# Side-chain replacements at a nanobody interface with IorB3

An arginine on a helix of the target, IorB3, met both CDR1 and CDR2 of the starting nanobody, one turn from a leucine. All structures, gains, losses and neutral effects described here were computed rather than measured.

Target sequence: MISLNHDPYNLIITGVGGQGNVISSRMIGNMLAAKGFKITIGETFGASQRGGSVMSHVRISSTATLSPQIPIHQAHMVVSLEPMETLRVLESYGNPSTGVICNTRPTHPIGVISGRLSYPTLAEMKRAINLVSERAWFFDATQMATEIGDPIFANIIMAGALAATGELPLDRQVFEQTLKSKFTPDKVKLNLTAFDQGHAMINNYQTKDLN

Starting nanobody: EVQLVESGGGLVQPGGSLRLSCAASGRPFSDLDLAWYRQAPGKGRELVAGIVTSGLTFYADSVKGRFTISRDNAKNTLYLQMNSLRPEDTAVYYCVATDVYDDDDTVDELVLGVYWGQGTLVTVSS

The predicted pose of the binder on its target:
């Protein structure tokens, strides 16, 4: 069994309701449980499936069952479908060693839609996230998912990206086996395409060369 | 290249106030994203507050409403005003600066450097 970089490993999956965050946390948890890890999943903040902030805490250990809530400032990785939710999570759970995988497509929360709250620019949010994390990957997973056929694939793209970081033993074959128990062969192929695209995005991630 | 020196720490009673300062040399603060972190005994470093070059500020939930981050670019100084201090605010406070290159025509921001001060101790006790 592969040892964890941290034990317990504290993963947060976050976004806005309706983005499939709960499904993503359960899928990732199942893949890791299949590898023999003990997985504890907890949901925090408004349990609304629509329009409100959603955060899933996934705690992974080789030896212990843990409380479902990650202690403040102890997140190791944040995977987020929404840029402002990323910063909100980091304000409570982030630390200088926290990694971030951030979908850059905004999904404005209810307060912003109603005009009660302002929303920072993407450039401002990227700078803030970089300031409060060790490593951040930014890309538009929603656009990638739409090109595959449906924005719901963004969750799978983010899971593939997480796998590519090497922080957790999320492998493609385990993912494929999980899908085959639930989906037709055509749907399995679409989900694998989404996973592979997220994985490739991290492996091909480049910083600008300054000359 | 960027050197950061914190000051203003000390002993204060619960409910009191302190103002921390961070002086920089080597680079203008106007070019840098800045933060305060803290480390309590036996714990890891944690975010307190940040301010990016545009002036956007953000705070850890534990300090919202009590702490205010600001900077004076003319004096090249970062500040943290700490009000309504509690014993759990006891920590070494660090000034942090991040130098980021951002080009709208390319894929990603490039972190050029991360700089830490040596810290200033704040003790909140009766």
């Amino acid at each position: 069994m592969i040892s964890l970089n941290h034990d317990p490993y504290n993963l947060i999956i976050t976004g806005v309701g309706g983005q499939g965050n709960v499904i993503s946390s359960r899928m990732i948890g199942n893949m890791l449980a299949a590898k023999g890890f003990k997985i504890t999943i907890g949901e925090t903040f408004g349990a609304s499936q629509r329009g409100g902030s959603v955060m899933s805490h996934v705690r992974i250990s080789s030896t212990a069952t843990l409380s479902p809530q990650i202690p403040i400032h102890q997140a190791h990785m944040v995977v987020s479908l929404e840029p402002m939710e990323t910063l909100r999570v980091l304000e409570s759970y982030g630390n200088p060693s926290t990694g971030v995988i951030c979908n850059t497509r905004p999904t404005h929360p209810i307060g912003v839609i109603s005009g009660r709250l302002s929303y920072p620019t993407l450039a401002e949010m990227k700078r803030a996230i970089n300031l409060v994390s060790e490593r951040a990957w930014f890309f538009d997973a929603t656009q990638m998912a739409t090109e595959i056929g449906d924005p719901i694939f963004a969750n799978i793209i983010m899971a593939g990206a997480l796998a590519a970081t090497g922080e957790l033993p999320l492998d493609r074959q385990v993912f494929e086996q999980t899908l085959k128990s639930k989906f037709t062969p055509d749907k399995v192929k679409l989900n694998l395409t989404a996973f592979d695209q997220g994985h490739a995005m991290i492996n091909n991630y480049q910083t600008k060369d300054l000359n | 290249e960027v050197q950061l020196v914190e000051s203003g720490g000390g002993l204060v009673q619960p409910g009191g106030s302190l103002r921390l300062s961070c002086a920089a040399s080597g680079r203008p603060f106007s070019d840098l994203d800045l933060a305060w972190y803290r480390q309590a005994p036996g714990k890891g470093r944690e975010l307190v507050a940040g301010i990016v070059t545009s002036g956007l500020t953000f705070y850890a939930d534990s300090v919202k409403g009590r702490f205010t981050i600001s900077r004076d670019n003319a004096k090249n100084t970062l500040y943290l005003q700490m009000n309504s201090l509690r014993p759990e605010d006891t920590a070494v406070y660090y000034c942090v600066a991040t130098d980021v290159y951002d080009d709208d025509d390319t894929v990603d921001e490039l972190v050029l450097g991360v700089y830490w001060g040596q810290g200033t101790l704040v003790t909140v006790s009766s």

Numbering ran sequentially along each chain, without an antibody scheme. Each design was made from and compared with the baseline, the best design up to that point.

## CDR1, CDR2 and neighbouring CDR3 positions

The A35Y/V52Q/D103Q variant showed greatly reduced predicted binding. Ala35 (CDR1) had rested on target Leu131 and Val52 (CDR2) on target Arg127 and Ala128, while Asp103 (CDR3) lacked a steady partner. The variant could not be placed reliably, perhaps because larger side chains crowded the helix.

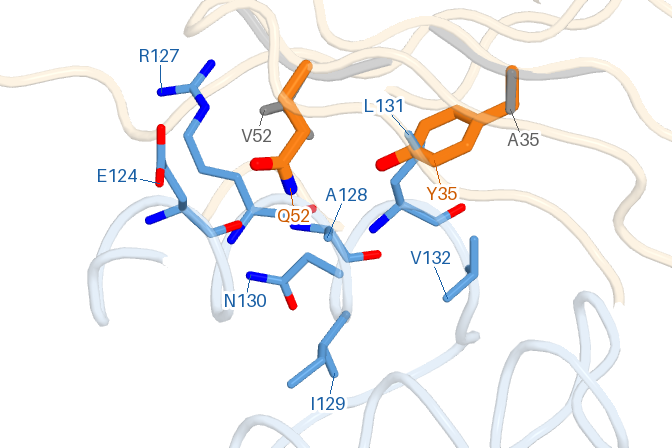
V52Q and A35Y overlaid on the baseline pose near target Arg127 and Leu131, with old side chains gray, new ones orange and target residues blue. Each close-up shows one of several predicted models, with close polar atoms joined by dashes; the description keeps to bonds found in a majority of the models.

The D33E/D108T/E109Y design fell far short of the baseline in the predictions. Asp33 (CDR1) had formed a salt bridge with target Arg127, and CDR3's Asp108 and Glu109 had hydrogen-bonded to target Tyr205 and Asn130. Glutamate preserved the charge at 33, but without a dependable pose the cause remained unclear.

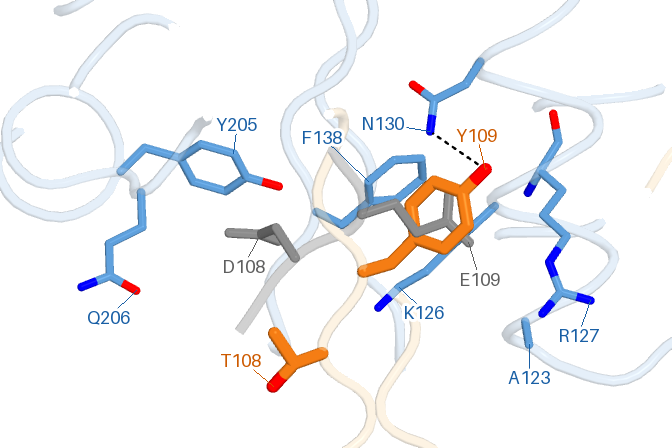
E109Y and D108T near target Lys126, Asn130 and Tyr205.

Once V52W, D103E and E109Q were introduced, the nanobody became a much weaker predicted binder. Its placement was uncertain. The two CDR3 replacements were chemically mild, whereas tryptophan may have been too bulky for valine's place against target Arg127 and Ala128.

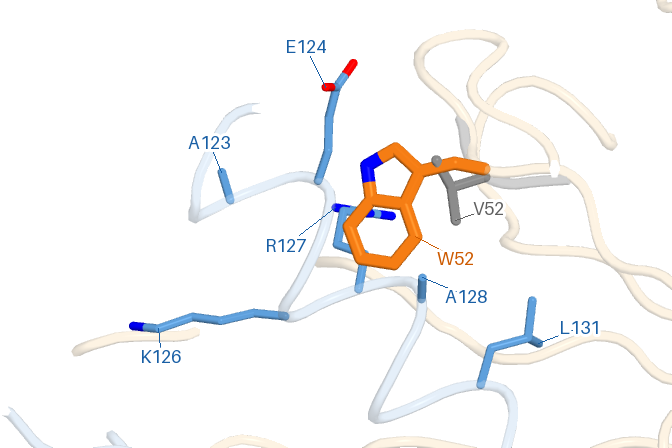
V52W overlaid on the baseline pose near target Arg127 and Ala128.

The D33F/F58W/D103Q variant showed sharply reduced computed binding. It removed the acid paired with target Arg127 and enlarged Phe58 (CDR2), which had lain among target Leu87, Ala128, Leu131 and Val132. Either change might explain why no reliable complex emerged.

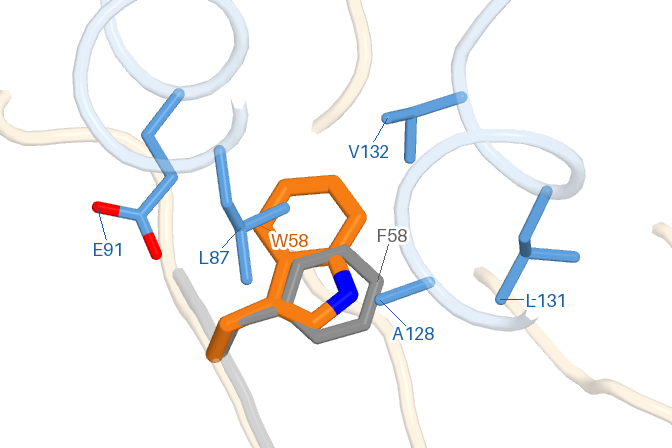
F58W overlaid on the baseline pose near target Leu87, Leu131 and Val132.

The L56I/L110D design was predicted to underperform the baseline by a wide margin. Leu56 (CDR2) had contacted target Pro120 and Glu124, and Leu110 (CDR3) target Thr207. Altered branching or the new charge may have disturbed this packing, although the pose was too uncertain to tell.

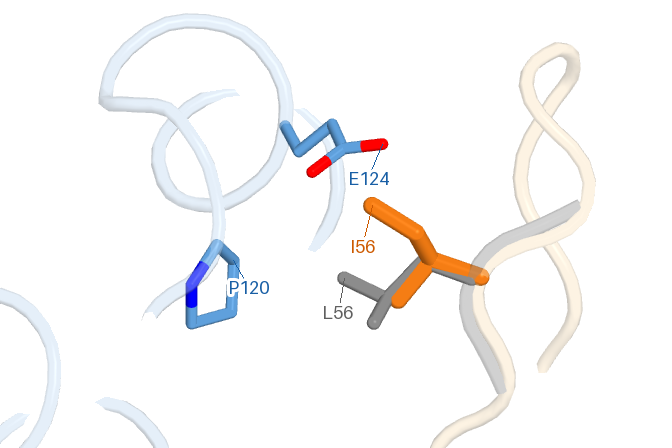
L56I overlaid on the baseline pose near target Pro120 and Glu124.

With D33N and S54M, the nanobody was expected to bind far more weakly. Asparagine lacked the charge for the salt bridge to target Arg127, and methionine lacked the hydroxyl of Ser54 (CDR2), a hydrogen-bond partner of target Glu124. No trustworthy arrangement was obtained.

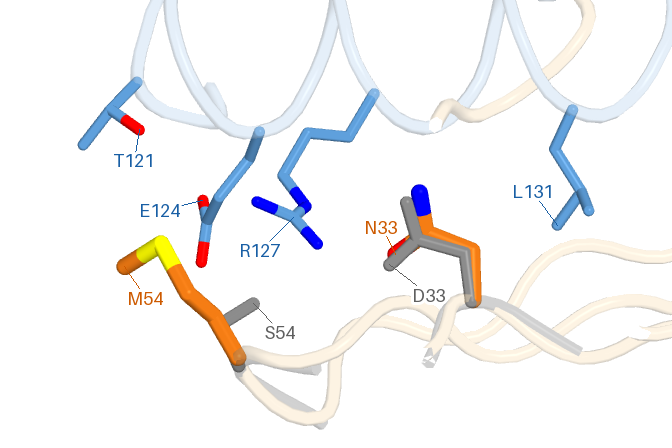
D33N and S54M overlaid on the baseline pose near target Glu124 and Arg127.

The V52Q/L110M variant showed much poorer modelled binding. Methionine kept position 110 hydrophobic, while glutamine put a longer, polar group where Val52 had met the target helix. The latter seemed the likelier cause, but no well-defined pose supported that inference.

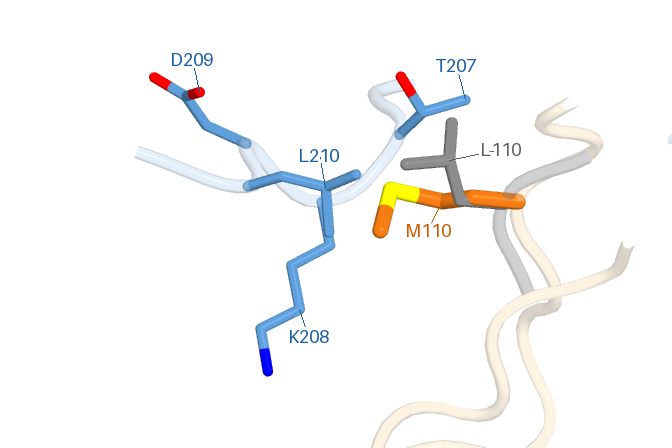
L110M overlaid on the baseline pose near target Thr207 and Leu210.

## CDR3 along the target helix

The T98K/D102Y design far outperformed the baseline in predicted binding, and both CDR3 replacements were carried forward. Thr98 and Asp102 had only grazed the target. Lys98 lay against target Leu131 and hydrogen-bonded to the backbone of Asn130 and Ser133, plausibly because its long amine-tipped chain reached free carbonyls at the helix end. Tyr102 packed against target Arg127 and Asn130, hydrogen-bonding to the latter. Their separate contributions were not resolved.

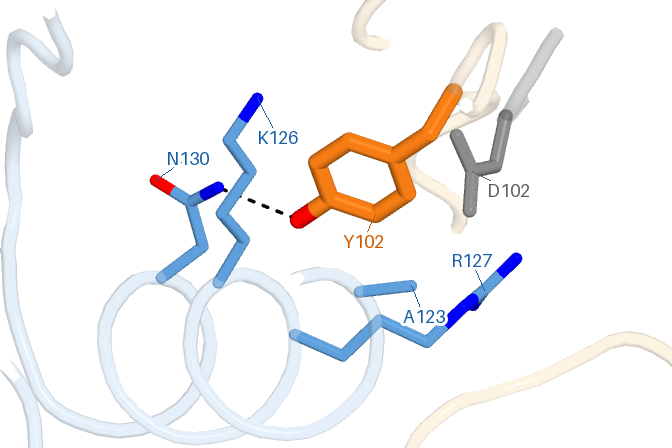
D102Y near target Arg127 and Asn130.

Once E109L and L110T were introduced, the nanobody became a tighter predicted binder and the new baseline. Glu109 had by then retained only glancing contacts, whereas Leu109 settled against target Lys126, Arg127 and Asn130, whose aliphatic portions probably suited leucine. Thr110 kept its predecessor's contact with target Leu210 but not Lys208. Binder Tyr102 gained target Ala123 while losing its Arg127 packing and Asn130 hydrogen bond.

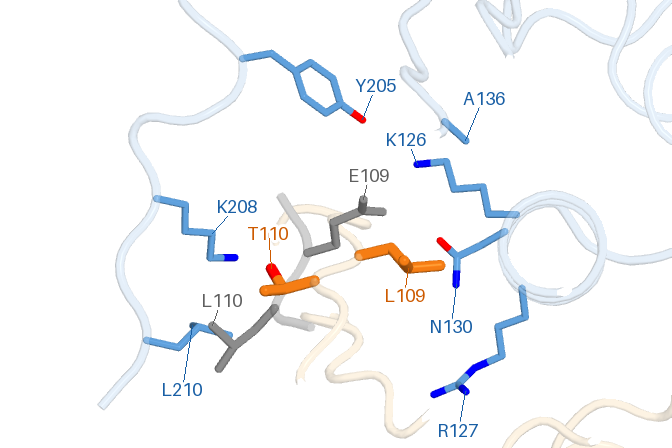
E109L and L110T near target Lys126, Arg127, Asn130 and Leu210.

## Around target Arg127 and the helix end

The D33G/S54D variant showed strongly reduced predicted binding. Gly33 gave up the salt bridge to target Arg127 and most contact with Leu131. Asp54 formed its own bridge to that arginine, but exchanged serine's hydrogen bond to target Glu124 for a close approach of like charges. The relocated bridge apparently could not compensate.

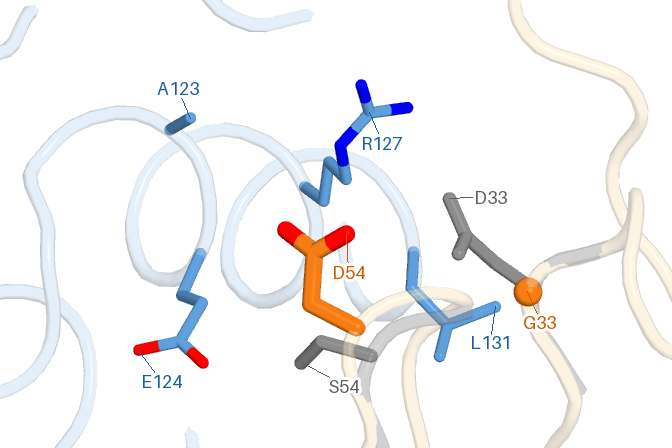
S54D and D33G near target Glu124, Arg127 and Leu131.

The Y59N/T106K design roughly matched the baseline in the calculations and was not retained. Position 59 (CDR2) only brushed target Glu91 with either side chain. Thr106 (CDR3) had no stable partner and Lys106 scarcely reached target Lys208, consistent with peripheral roles.

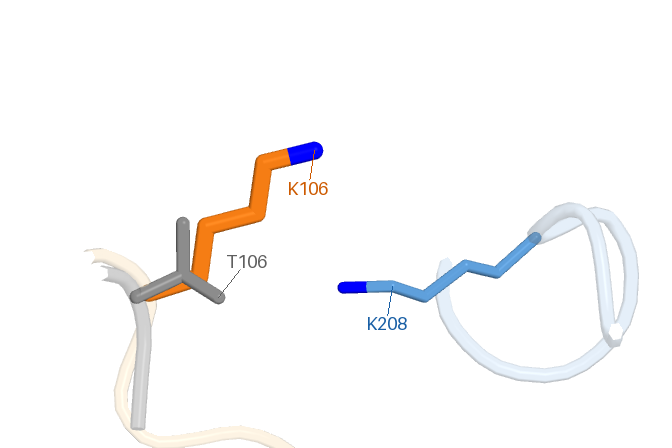
T106K near target Lys208.

With K98V and V100W in CDR3, the nanobody became a far weaker binder in the model. Valine could not reproduce lysine's side-chain hydrogen bonds to the target backbone, and tryptophan added bulk where Val100 had skimmed target Arg127 and Asn130. The complex was too poorly defined to separate these effects.

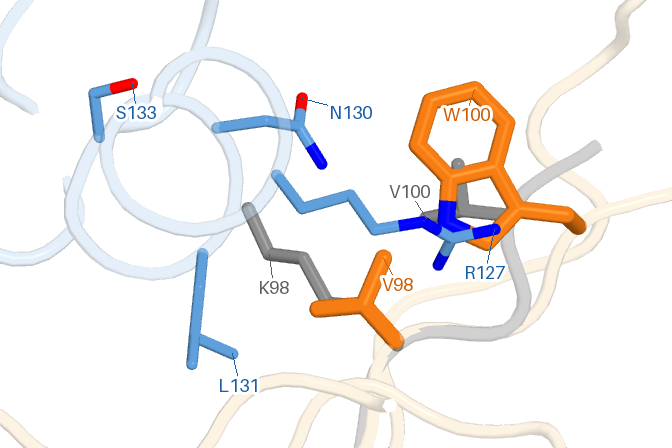
V100W and K98V overlaid on the baseline pose near target Asn130, Leu131 and Ser133.

The Y59E/K98N/V107I variant showed essentially unchanged predicted binding and was set aside. Asn98 retained the backbone bond to target Asn130 and the Leu131 contact, losing the Ser133 bond, which suggested that a shorter donor could serve. Ile107 (CDR3) kept valine's main-chain bond to target Lys126, and Glu59 remained marginal.

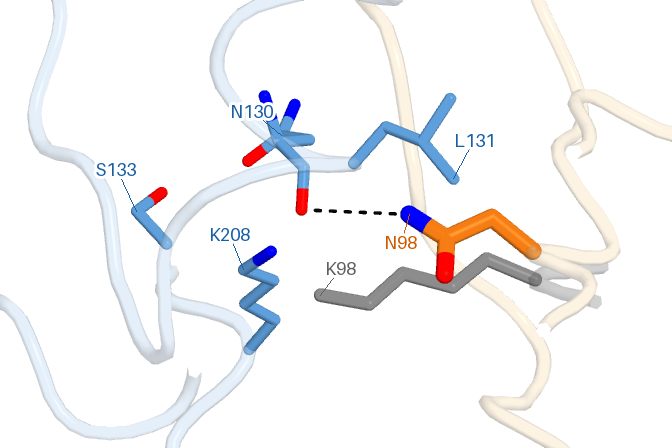
K98N near target Asn130, Leu131 and Ser133.

## CDR2 beside target Pro120 and Glu124

The T53E/L56Y/V107G design was computed to outperform the baseline and replaced it. Thr53 (CDR2) had hardly touched target Arg127, whereas the longer, acidic Glu53 packed against it and formed a salt bridge. Tyr56 maintained leucine's contacts with target Pro120 and Glu124, and Gly107 preserved the main-chain bond to target Lys126. The added bridge was a plausible contributor but was not tested alone.

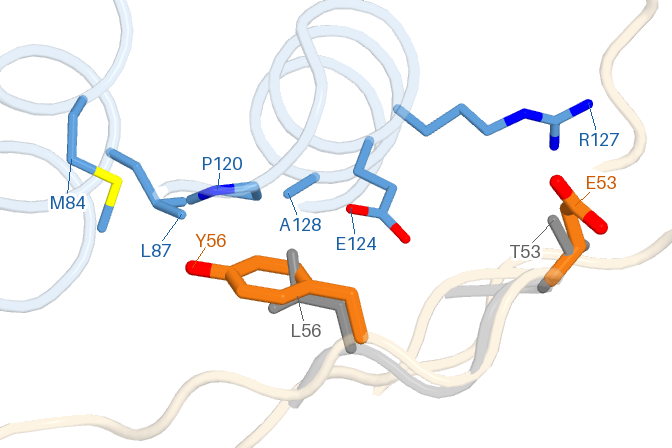
L56Y and T53E near target Pro120, Glu124 and Arg127.

After E53T and Y56W were introduced, predicted binding was neither appreciably tighter nor weaker, and the baseline stood. Thr53 still touched target Arg127 but lost the salt bridge, while Trp56 extended onto target Met84, Leu87 and Ala128. Broader hydrophobic packing may have offset the lost charge pair.

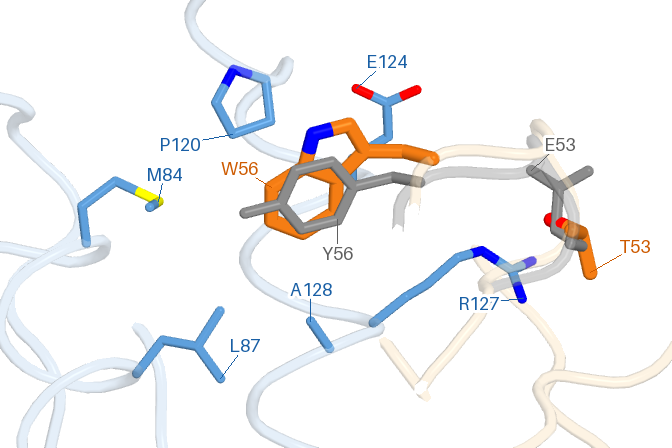
Y56W and E53T near target Met84, Leu87 and Arg127.

## Around target Leu131

The D33L/G50M/D108A variant showed greatly diminished predicted binding. It removed two acids, Asp33 and Asp108, that had bridged to target Arg127 and Lys208. Methionine also added bulk where Gly50 (CDR2) had grazed target Leu131. No reliable pose distinguished lost charge from crowding.

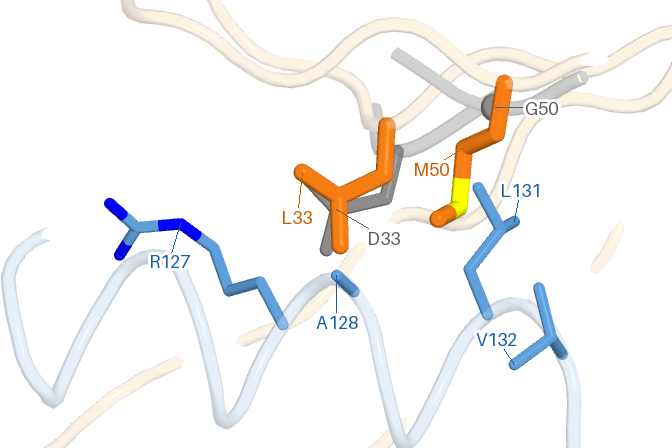
D33L and G50M overlaid on the baseline pose near target Arg127 and Leu131.

The A35M/V100Y design underperformed the baseline in the predictions. Met35 reached target Val132 as well as Leu131, and Tyr100 traded target Arg127 for Asn130 packing and a hydrogen bond to the Leu131 backbone. Binder Tyr102 and Leu109, however, lost contact with target Lys126 and Asn130, respectively, suggesting that the larger residues displaced useful CDR3 packing.

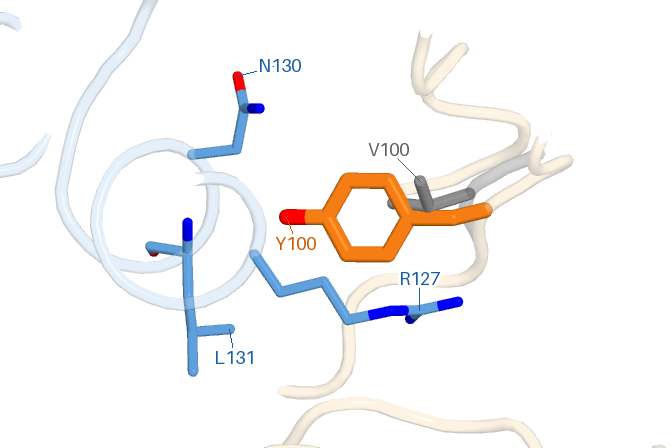
V100Y near target Arg127, Asn130 and Leu131.

## The whole interface

The best design carried T53E, L56Y, T98K, D102Y, V107G, E109L and L110T. It ranked far above the start in predicted binding, with a confidently modelled interface.

Final nanobody: EVQLVESGGGLVQPGGSLRLSCAASGRPFSDLDLAWYRQAPGKGRELVAGIVESGYTFYADSVKGRFTISRDNAKNTLYLQMNSLRPEDTAVYYCVAKDVYYDDDTGDLTVLGVYWGQGTLVTVSS

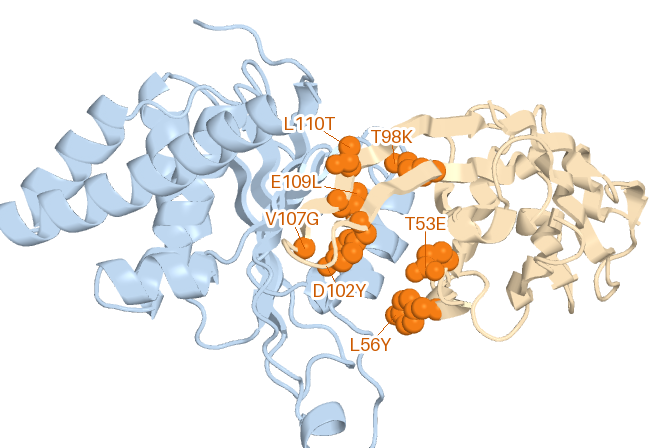
The final complex, with the target pale blue, the binder pale orange and side chains differing from the start as orange spheres.

The predictions favored a binder that surrounded target Arg127 with acids at 33 and 53 and hydrophobic side chains at 52 and 109, although Glu53 was dispensable alongside Trp56. They also favored a hydrogen-bond donor, lysine or asparagine, at 98 for the target backbone, and aromatic residues at 56 and 102. The best designs retained Phe58 on the target's hydrophobic patch around Leu131 and Val132, and Ser54 beside target Glu124.

The changes to avoid, all inferred from combined replacements, were replacing Asp33, placing an acid at 54, removing the donor at 98, and enlarging binder positions 35, 50, 52, 58 or 100 against the helix.